The target is thiamine kinase from Enterobacteriaceae.

Target sequence: MKSELPASPQLSGLLYDLHQQPRFGWRVSLTPLLAQYWQRCDPARRKPRWLRWHQRLRRQGEPRPLRLAPLHMDVHAGNIIHNESGLRLIDWEYAGDGDIALELAAVWITPGERRRLVEAYARRAAIDAQLLWRQVALWRPWVLLLMAGWYEMRWRQSGDRQFITLADETWCQLDNERKG

Starting binder sequence: MKEAIKEFVEFLKKSKLNPKEFTRATIKFLRKVSKKLTFEETLELIRAADAVFIERFGPEEAEEFRRKVLRYFPFF

The predicted pose of the binder on its target:
Amino acid sequence: MKSELPASPQLSGLLYDLHQQPRFGWRVSLTPLLAQYWQRCDPARRKPRWLRWHQRLRRQGEPRPLRLAPLHMDVHAGNIIHNESGLRLIDWEYAGDGDIALELAAVWITPGERRRLVEAYARRAAIDAQLLWRQVALWRPWVLLLMAGWYEMRWRQSGDRQFITLADETWCQLDNERKG
Amino acid sequence: MKEAIKEFVEFLKKSKLNPKEFTRATIKFLRKVSKKLTFEETLELIRAADAVFIERFGPEEAEEFRRKVLRYFPFF
Repeated sequence: MKSELPASPQLSGLLYDLHQQPRFGWRVSLTPLLAQYWQRCDPARRKPRWLRWHQRLRRQGEPRPLRLAPLHMDVHAGNIIHNESGLRLIDWEYAGDGDIALELAAVWITPGERRRLVEAYARRAAIDAQLLWRQVALWRPWVLLLMAGWYEMRWRQSGDRQFITLADETWCQLDNERKG
Repeated sequence: MKEAIKEFVEFLKKSKLNPKEFTRATIKFLRKVSKKLTFEETLELIRAADAVFIERFGPEEAEEFRRKVLRYFPFF
């Protein structure tokens, strides 16, 4: 039975327990996916500042992992079920090995919720909370660029204007990361 | 249950299935055994099938194979 996303203590525990499992054996690779999404976006929607984000991240390269673990990579309320055994993750199609901080950056939550999640996770994992938060912050532009690209691709595929709205919001969030 | 996984992997190695048929057979087997396997055993199955897929068909198509098969990964 599916439910809302659990509170930070429960969610951090679930993710930490996952991250203790054996690795998948293949890495999550964001760079090829970003390139794919960029090529599939509506050309009329492409702007110089979006290209500059792609170039910046490509030049920087993916952050060096703080701690490698098996990641789910699509954590949101629709992919968590409460059943008799407790909280369960489903729909693993994007799973692979990567930085625990990438997982935390990718959870579909608000910035305030992410800060609380990171703090709870850091306590459980015995990682310095500020160190973990800084690593999550390194991954946030990668995650936002992926989201924006996905929404732009869905706009092109469907013509559904909700995707333009979501894309615009995501681009706004990404621009704020540069200022922050 | 590890013996069933080994037998299935050997079937995949010896089969003349194309990539689409290979993927479908793997999903069918996974759905048949998923409630009987632990997370770790399921991962062993998928990792072994992925290795065979890569050897037979190359790494380029393996991402889509994994994406389709992982939809049927059991609850964690």

All structures here are computed, and every gain or loss in binding is a model's assessment of the predicted interface, with nothing measured.

Problem 1. The first trial makes the change Leu43Glu in the starting binder, which serves as the parent. Leu43, in the third helix, rests against the target's Pro22 and Phe24. What does an acidic side chain do here?

Solution. The variant is far less likely to bind, by the model, which cannot place it on the target with confidence. Proline and phenylalanine offer a nonpolar surface, so a carboxylate would probably give up water there and get little in return.

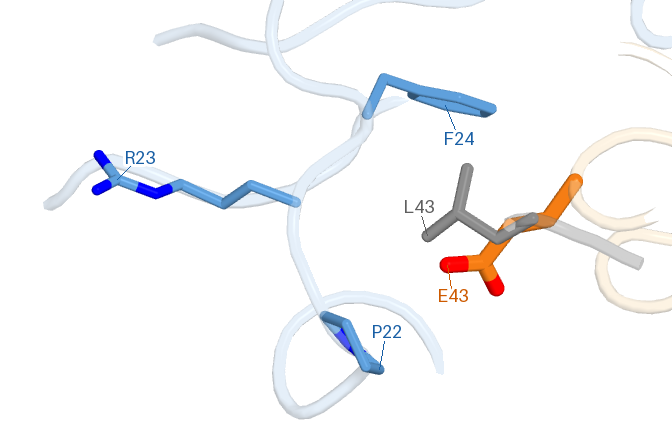
Leu43Glu beside the target's Pro22, Arg23 and Phe24, with the old side chain gray, the new one orange and target residues blue. Each close-up shows one of several predicted models, with close polar atoms joined by dashes; the text follows the consensus of the predictions, so the two can differ.

Problem 2. Phe73, in the binder's C-terminal loop, lies against the target's Phe24 and Trp92. How does Phe73Met fare?

Solution. It is predicted to bind better and becomes the parent. Met73 keeps only the Trp92 contact, while the binder's Phe75 gains a backbone hydrogen bond to the target's Arg88. Some contacts elsewhere are lost, but a flexible, still nonpolar side chain may let the loop settle more comfortably.

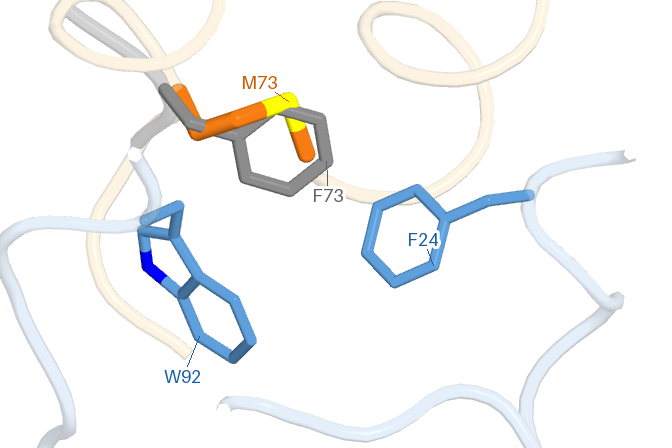
Phe73Met with the target's Phe24 and Trp92.

Problem 3. This trial pairs Glu40Lys with Leu43Ile in the third helix. Both old residues touch the target's Pro22, and Leu43 also meets its Phe24. What follows?

Solution. The model rates the pair far more likely to bind, and both changes are carried forward. The new residues keep the same partners, and the binder's Phe39 regains contacts with the target's Leu18 and Gln21 that were lost in the previous trial. The helix may sit better, though the credit cannot be divided between the charge reversal and the new branching.

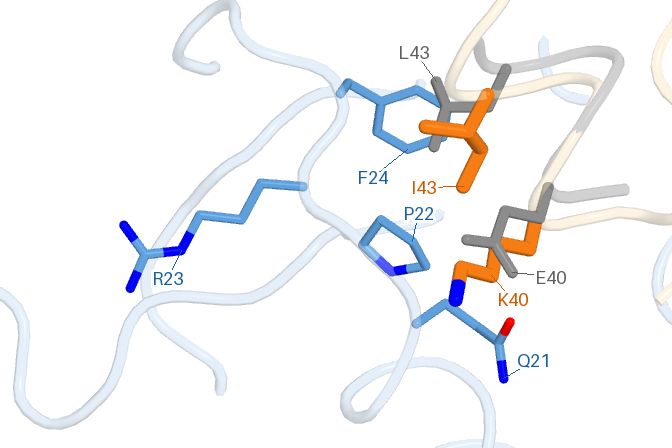
Leu43Ile and Glu40Lys along the target's Gln21, Pro22, Arg23 and Phe24.

Problem 4. Ile46, also in the third helix, leans on the target's Trp26. What is the effect of Ile46Lys?

Solution. Predicted binding is much worse. Lys46 only grazes Trp26. Lysine can pair with an aromatic ring, but here it seems a poor substitute for a compact hydrophobic side chain.

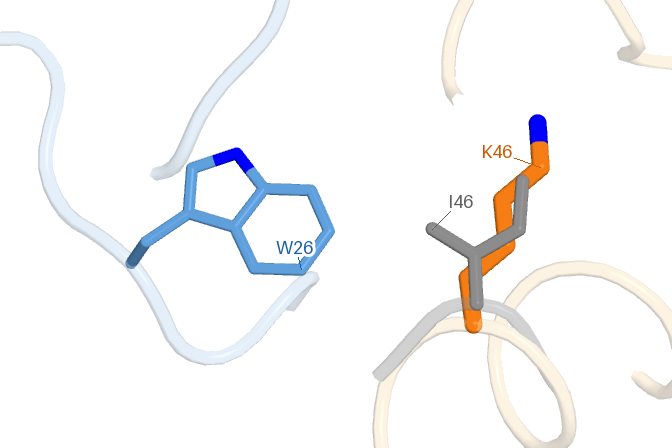
Ile46Lys next to the target's Trp26.

Problem 5. The parent's Lys40 touches the target's Pro22. What happens with Lys40Leu?

Solution. This variant is far less likely to bind, by the model. Leu40 still reaches Pro22, although the binder's Phe39 loses the target's Gln21. That small difference hardly explains the drop, but it appears that lysine's length or charge matters more here than added hydrophobicity.

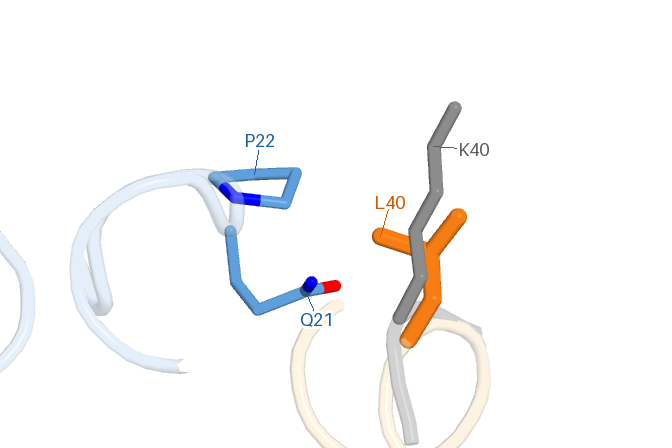
Lys40Leu near the target's Gln21 and Pro22.

Problem 6. Lys36, in the binder's second helix, has no lasting target contact, while Arg67, in the fourth, touches the target's Glu93 and Tyr94. What comes of Lys36Arg together with Arg67Lys?

Solution. The prediction is essentially unchanged, and the parent stays. Arg36 makes no stable contact either, and Lys67 keeps Glu93 but lets go of Tyr94. Both changes preserve positive charge, which may be why the pair is tolerated.

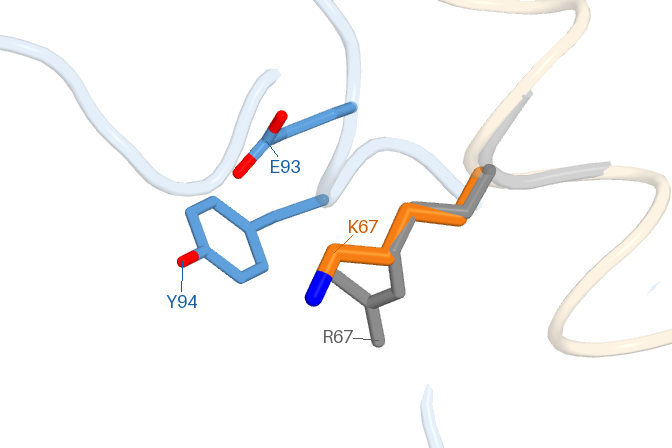
Arg67Lys with the target's Glu93 and Tyr94.

Problem 7. Ile43 covers the target's Pro22 and Phe24. The binder's terminal Phe76 nestles among the target's Leu14, Asp17, Leu18, Gln21, Leu89 and Trp92, and its backbone hydrogen bonds to Arg88 and Leu89. How does Ile43Ser with Phe76Met compare?

Solution. The pair is predicted to bind much worse. Ser43 merely brushes the target's Arg23 and Phe24, and Met76 loses Leu14, Leu89 and both hydrogen bonds. Two nonpolar patches are left less well covered, and either could account for the loss.

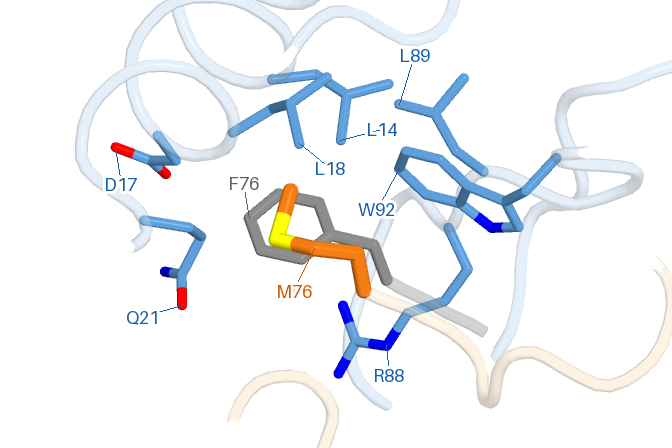
Phe76Met among the target's Leu14, Asp17, Leu18, Gln21, Arg88, Leu89 and Trp92.

Problem 8. From the fourth helix, Leu70 contacts the target's Phe24, Trp26, Trp92 and Glu93. What does Leu70Gln do?

Solution. By the model, binding becomes far less likely. Gln70 stays against both tryptophans and forms hydrogen bonds to the target's Trp26 and to the backbone of Trp92 and Ala95. However, it leaves Phe24 and Glu93, and the binder's Arg47 loses its hydrogen bond to the target's Arg23 backbone. The new polar bonds probably do not repay the cost of burying an amide among aromatic rings.

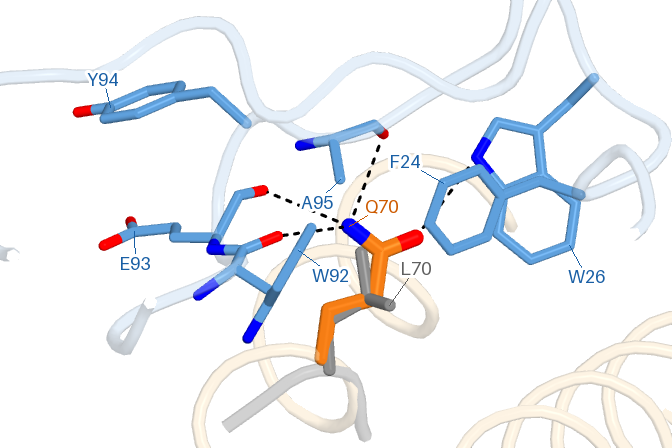
Leu70Gln amid the target's Phe24, Trp26, Trp92, Glu93, Tyr94 and Ala95.

Problem 9. Glu44 sits in the third helix with no consistent target contact. What does Glu44Leu bring?

Solution. The variant is predicted to bind better and takes over as the parent. Leu44 reaches the target's Pro22, joining the binder's Lys40 and Ile43 around that ring. The gain likely comes from widening the nonpolar contact.

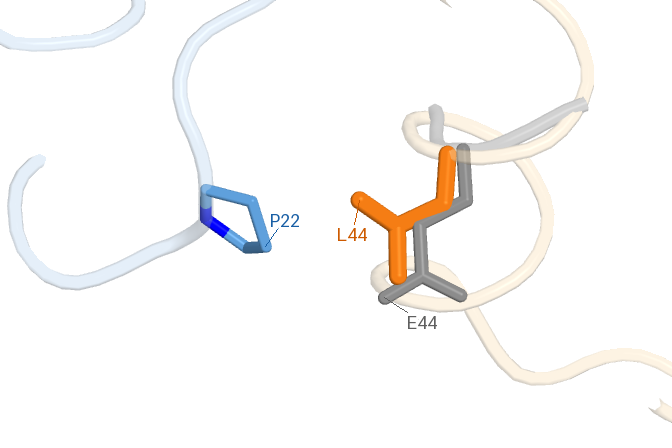
Glu44Leu beside the target's Pro22.

Problem 10. Glu63, in the fourth helix, has no consistent target contact. How does Glu63Asn turn out?

Solution. The model finds it far less likely to bind. Asn63 makes no steady contact either, yet the binder adopts a different pose. Direct contacts do not explain this, though asparagine's weaker preference for helices or the lost charge might.

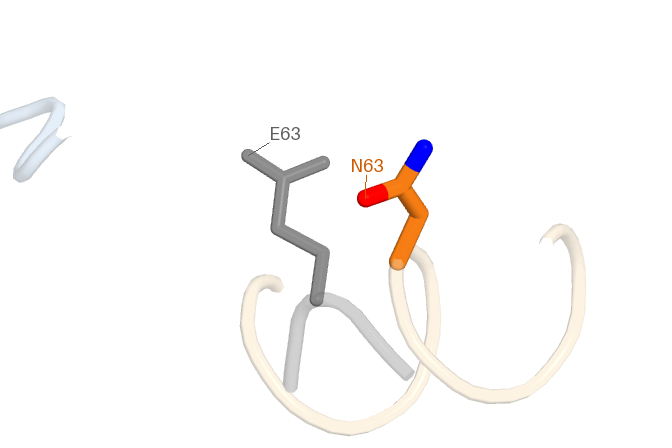
Glu63Asn with the old binder laid onto the new pose, and no target residue near enough to draw.

Problem 11. Leu44 touches the target's Pro22. Arg47, a turn further along, lies on the target's Phe24 and Gly25 and hydrogen bonds to its Arg23 backbone. What results from Leu44Ile plus Arg47His?

Solution. Predicted binding is worse, so neither change is kept. His47 preserves arginine's contacts, and the binder's Arg71 gains a salt bridge to the target's Glu93, but Ile44 no longer holds Pro22. That lost contact is a plausible cause, although the trial does not separate the two changes.

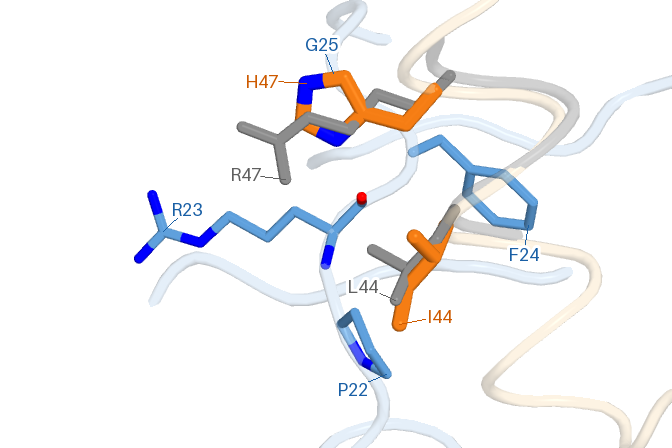
Arg47His and Leu44Ile along the target's Pro22, Arg23, Phe24 and Gly25.

Problem 12. Arg66, in the fourth helix, rests on the target's Trp26. What is the outcome of Arg66Trp?

Solution. It is predicted to bind far worse. Trp66 finds no stable partner, the pose shifts, and the binder's Arg47 loses the target's Gly25. A rigid ring system apparently cannot stand in for a long, positively charged side chain here.

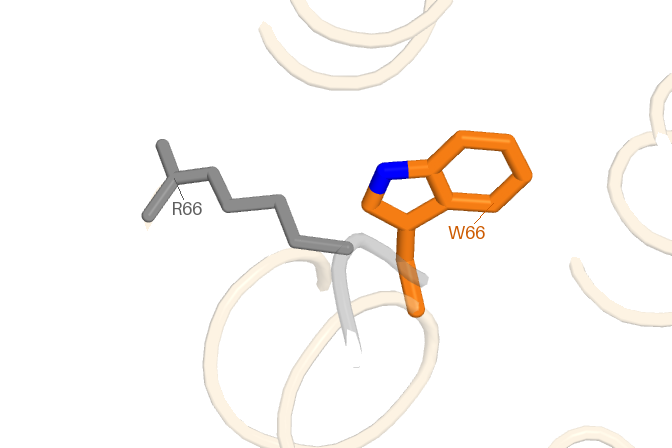
Arg66Trp with the old binder laid onto the new pose, and no target residue close enough to show.

Problem 13. The next trial makes the change Arg66Met at the same contact with the target's Trp26. How does a flexible, uncharged side chain fare?

Solution. Binding is much less likely, by the model. Met66 does not hold Trp26, and the binder's Asp50, Arg47 and Leu70 lose the target's Trp26, Gly25 and Phe24, respectively. Flexibility alone seems insufficient, which points to a role for arginine's charged tip.

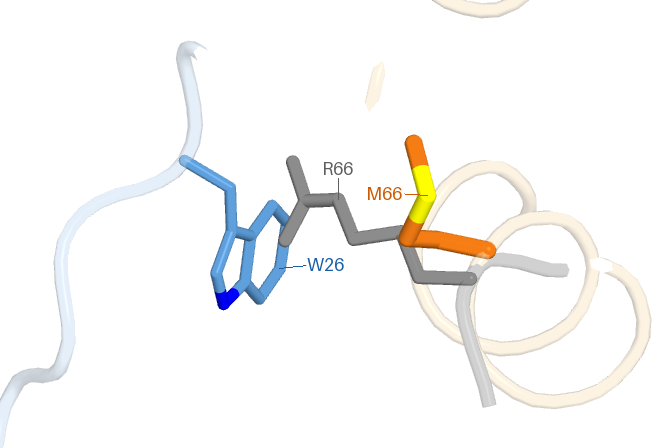
Arg66Met near the target's Trp26.

Problem 14. The parent's Ile43 sits against the target's Pro22 and Phe24. What does the model make of Ile43Phe?

Solution. It predicts far worse binding and gives no reliable placement for the binder. The ring is probably too bulky. Taken with the glutamate and serine trials, this suggests that position 43 needs a side chain that is both nonpolar and medium-sized.

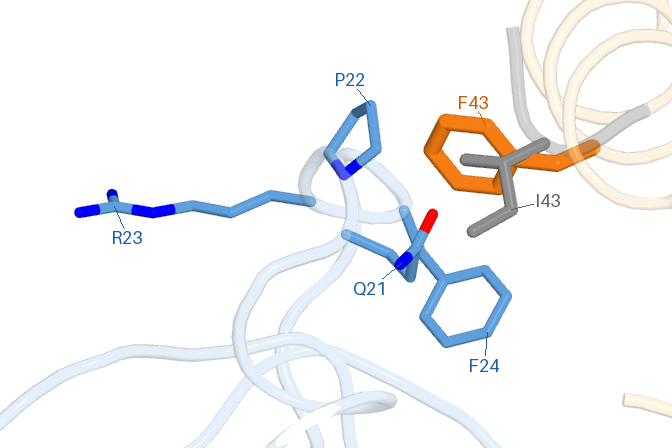
Ile43Phe by the target's Gln21, Pro22, Arg23 and Phe24.

Problem 15. Phe75, in the C-terminal loop, lies across the target's Ile81, Arg88 and Ile90. What happens when Phe75Ala removes the ring?

Solution. The variant is about as likely to bind as the parent, by the model, and is not adopted. Ala75 touches only Arg88, and the binder's Phe76 loses its packing against the target's Leu89. Backbone hydrogen bonds appear from Ala75 to the target's Arg88 and from the binder's Pro74 to the target's Trp92, and these may offset the missing ring.

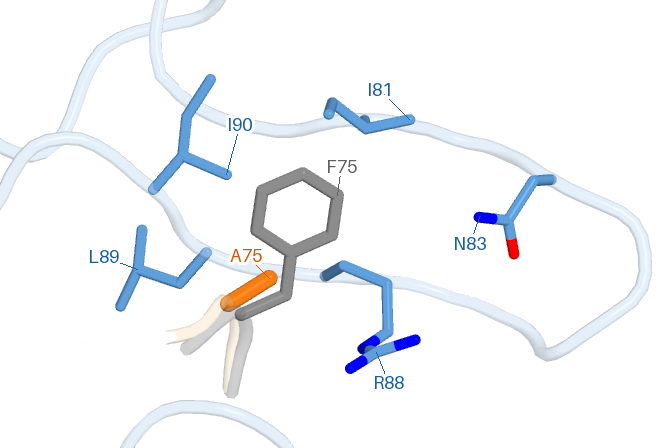
Phe75Ala with the target's Ile81, Asn83, Arg88, Leu89 and Ile90.

Problem 16. Ile43 meets the target's Pro22 and Phe24, while Phe76 fills the pocket lined by the target's Leu14, Asp17, Leu18, Gln21, Leu89 and Trp92. How does Ile43Leu with Phe76Tyr perform?

Solution. The pair is predicted to bind worse. Leu43 keeps the same partners. Tyr76 adds hydrogen bonds to the target's Gln21 and the backbone of Asp17 and Leu18, and stops packing against Leu89, though their backbone bond remains. The hydroxyl may be costly to bury, or the return to leucine may undo part of the third trial's gain.

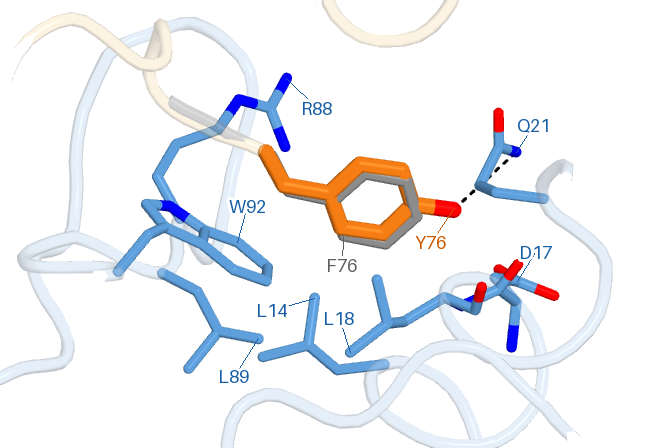
Phe76Tyr among the target's Leu14, Asp17, Leu18, Gln21, Arg88, Leu89 and Trp92.

Problem 17. This trial makes the change Arg66Leu, where arginine lies against the target's Trp26. What does a branched aliphatic side chain do?

Solution. The model again makes binding far less likely. Leu66 does touch Trp26, but the binder's Leu44, Asp50 and Leu70 lose the target's Pro22, Trp26 and Phe24, respectively. Contact with Trp26 is therefore not enough. All three replacements remove the positive charge, which may favor the indole ring or help organize neighboring binder residues.

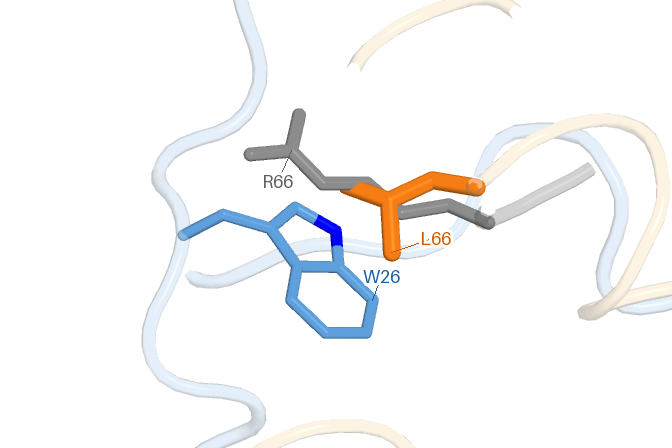
Arg66Leu against the target's Trp26.

The best design overall is the parent from trial 9. It carries Glu40Lys, Leu43Ile, Glu44Leu and Phe73Met, has a confidently modelled interface, and is predicted to bind far better than the starting binder.

Final binder sequence: MKEAIKEFVEFLKKSKLNPKEFTRATIKFLRKVSKKLTFKETILLIRAADAVFIERFGPEEAEEFRRKVLRYMPFF

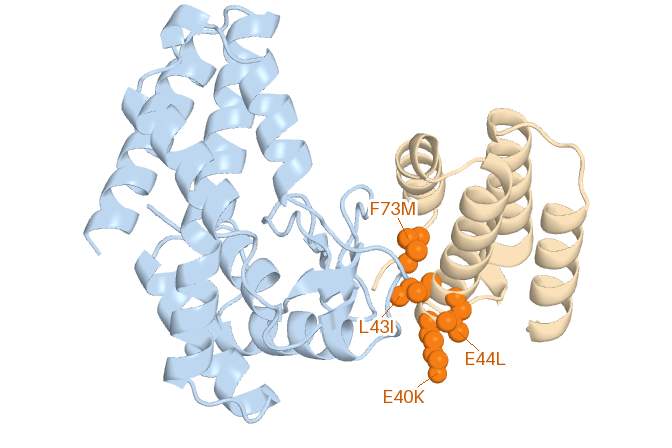
The whole final complex, with the target pale blue, the binder pale orange and the side chains that differ from the start as orange spheres.

The predictions favor a binder that covers the target's Pro22, Phe24, Trp26 and Trp92 with closely fitting, mostly nonpolar side chains. Around the target's Pro22, they favor isoleucine at binder position 43, leucine at 44 and lysine at 40. Around its Trp26, they favor isoleucine at 46, leucine at 70 and arginine at 66, with Arg47 holding the neighboring target backbone. In the binder's terminal loop, methionine is preferred to phenylalanine at 73 and the ring at 75 is dispensable. Phenylalanine remains the best-supported choice at 76, although it was only changed alongside position 43.

The predictions argue against charged or polar side chains at 43, 46 and 70, even when new hydrogen bonds form. They also disfavor an aromatic ring at 43, leucine at 40, nonpolar replacements for Arg66, and asparagine in place of Glu63, which matters in the model despite having no steady contact with the target.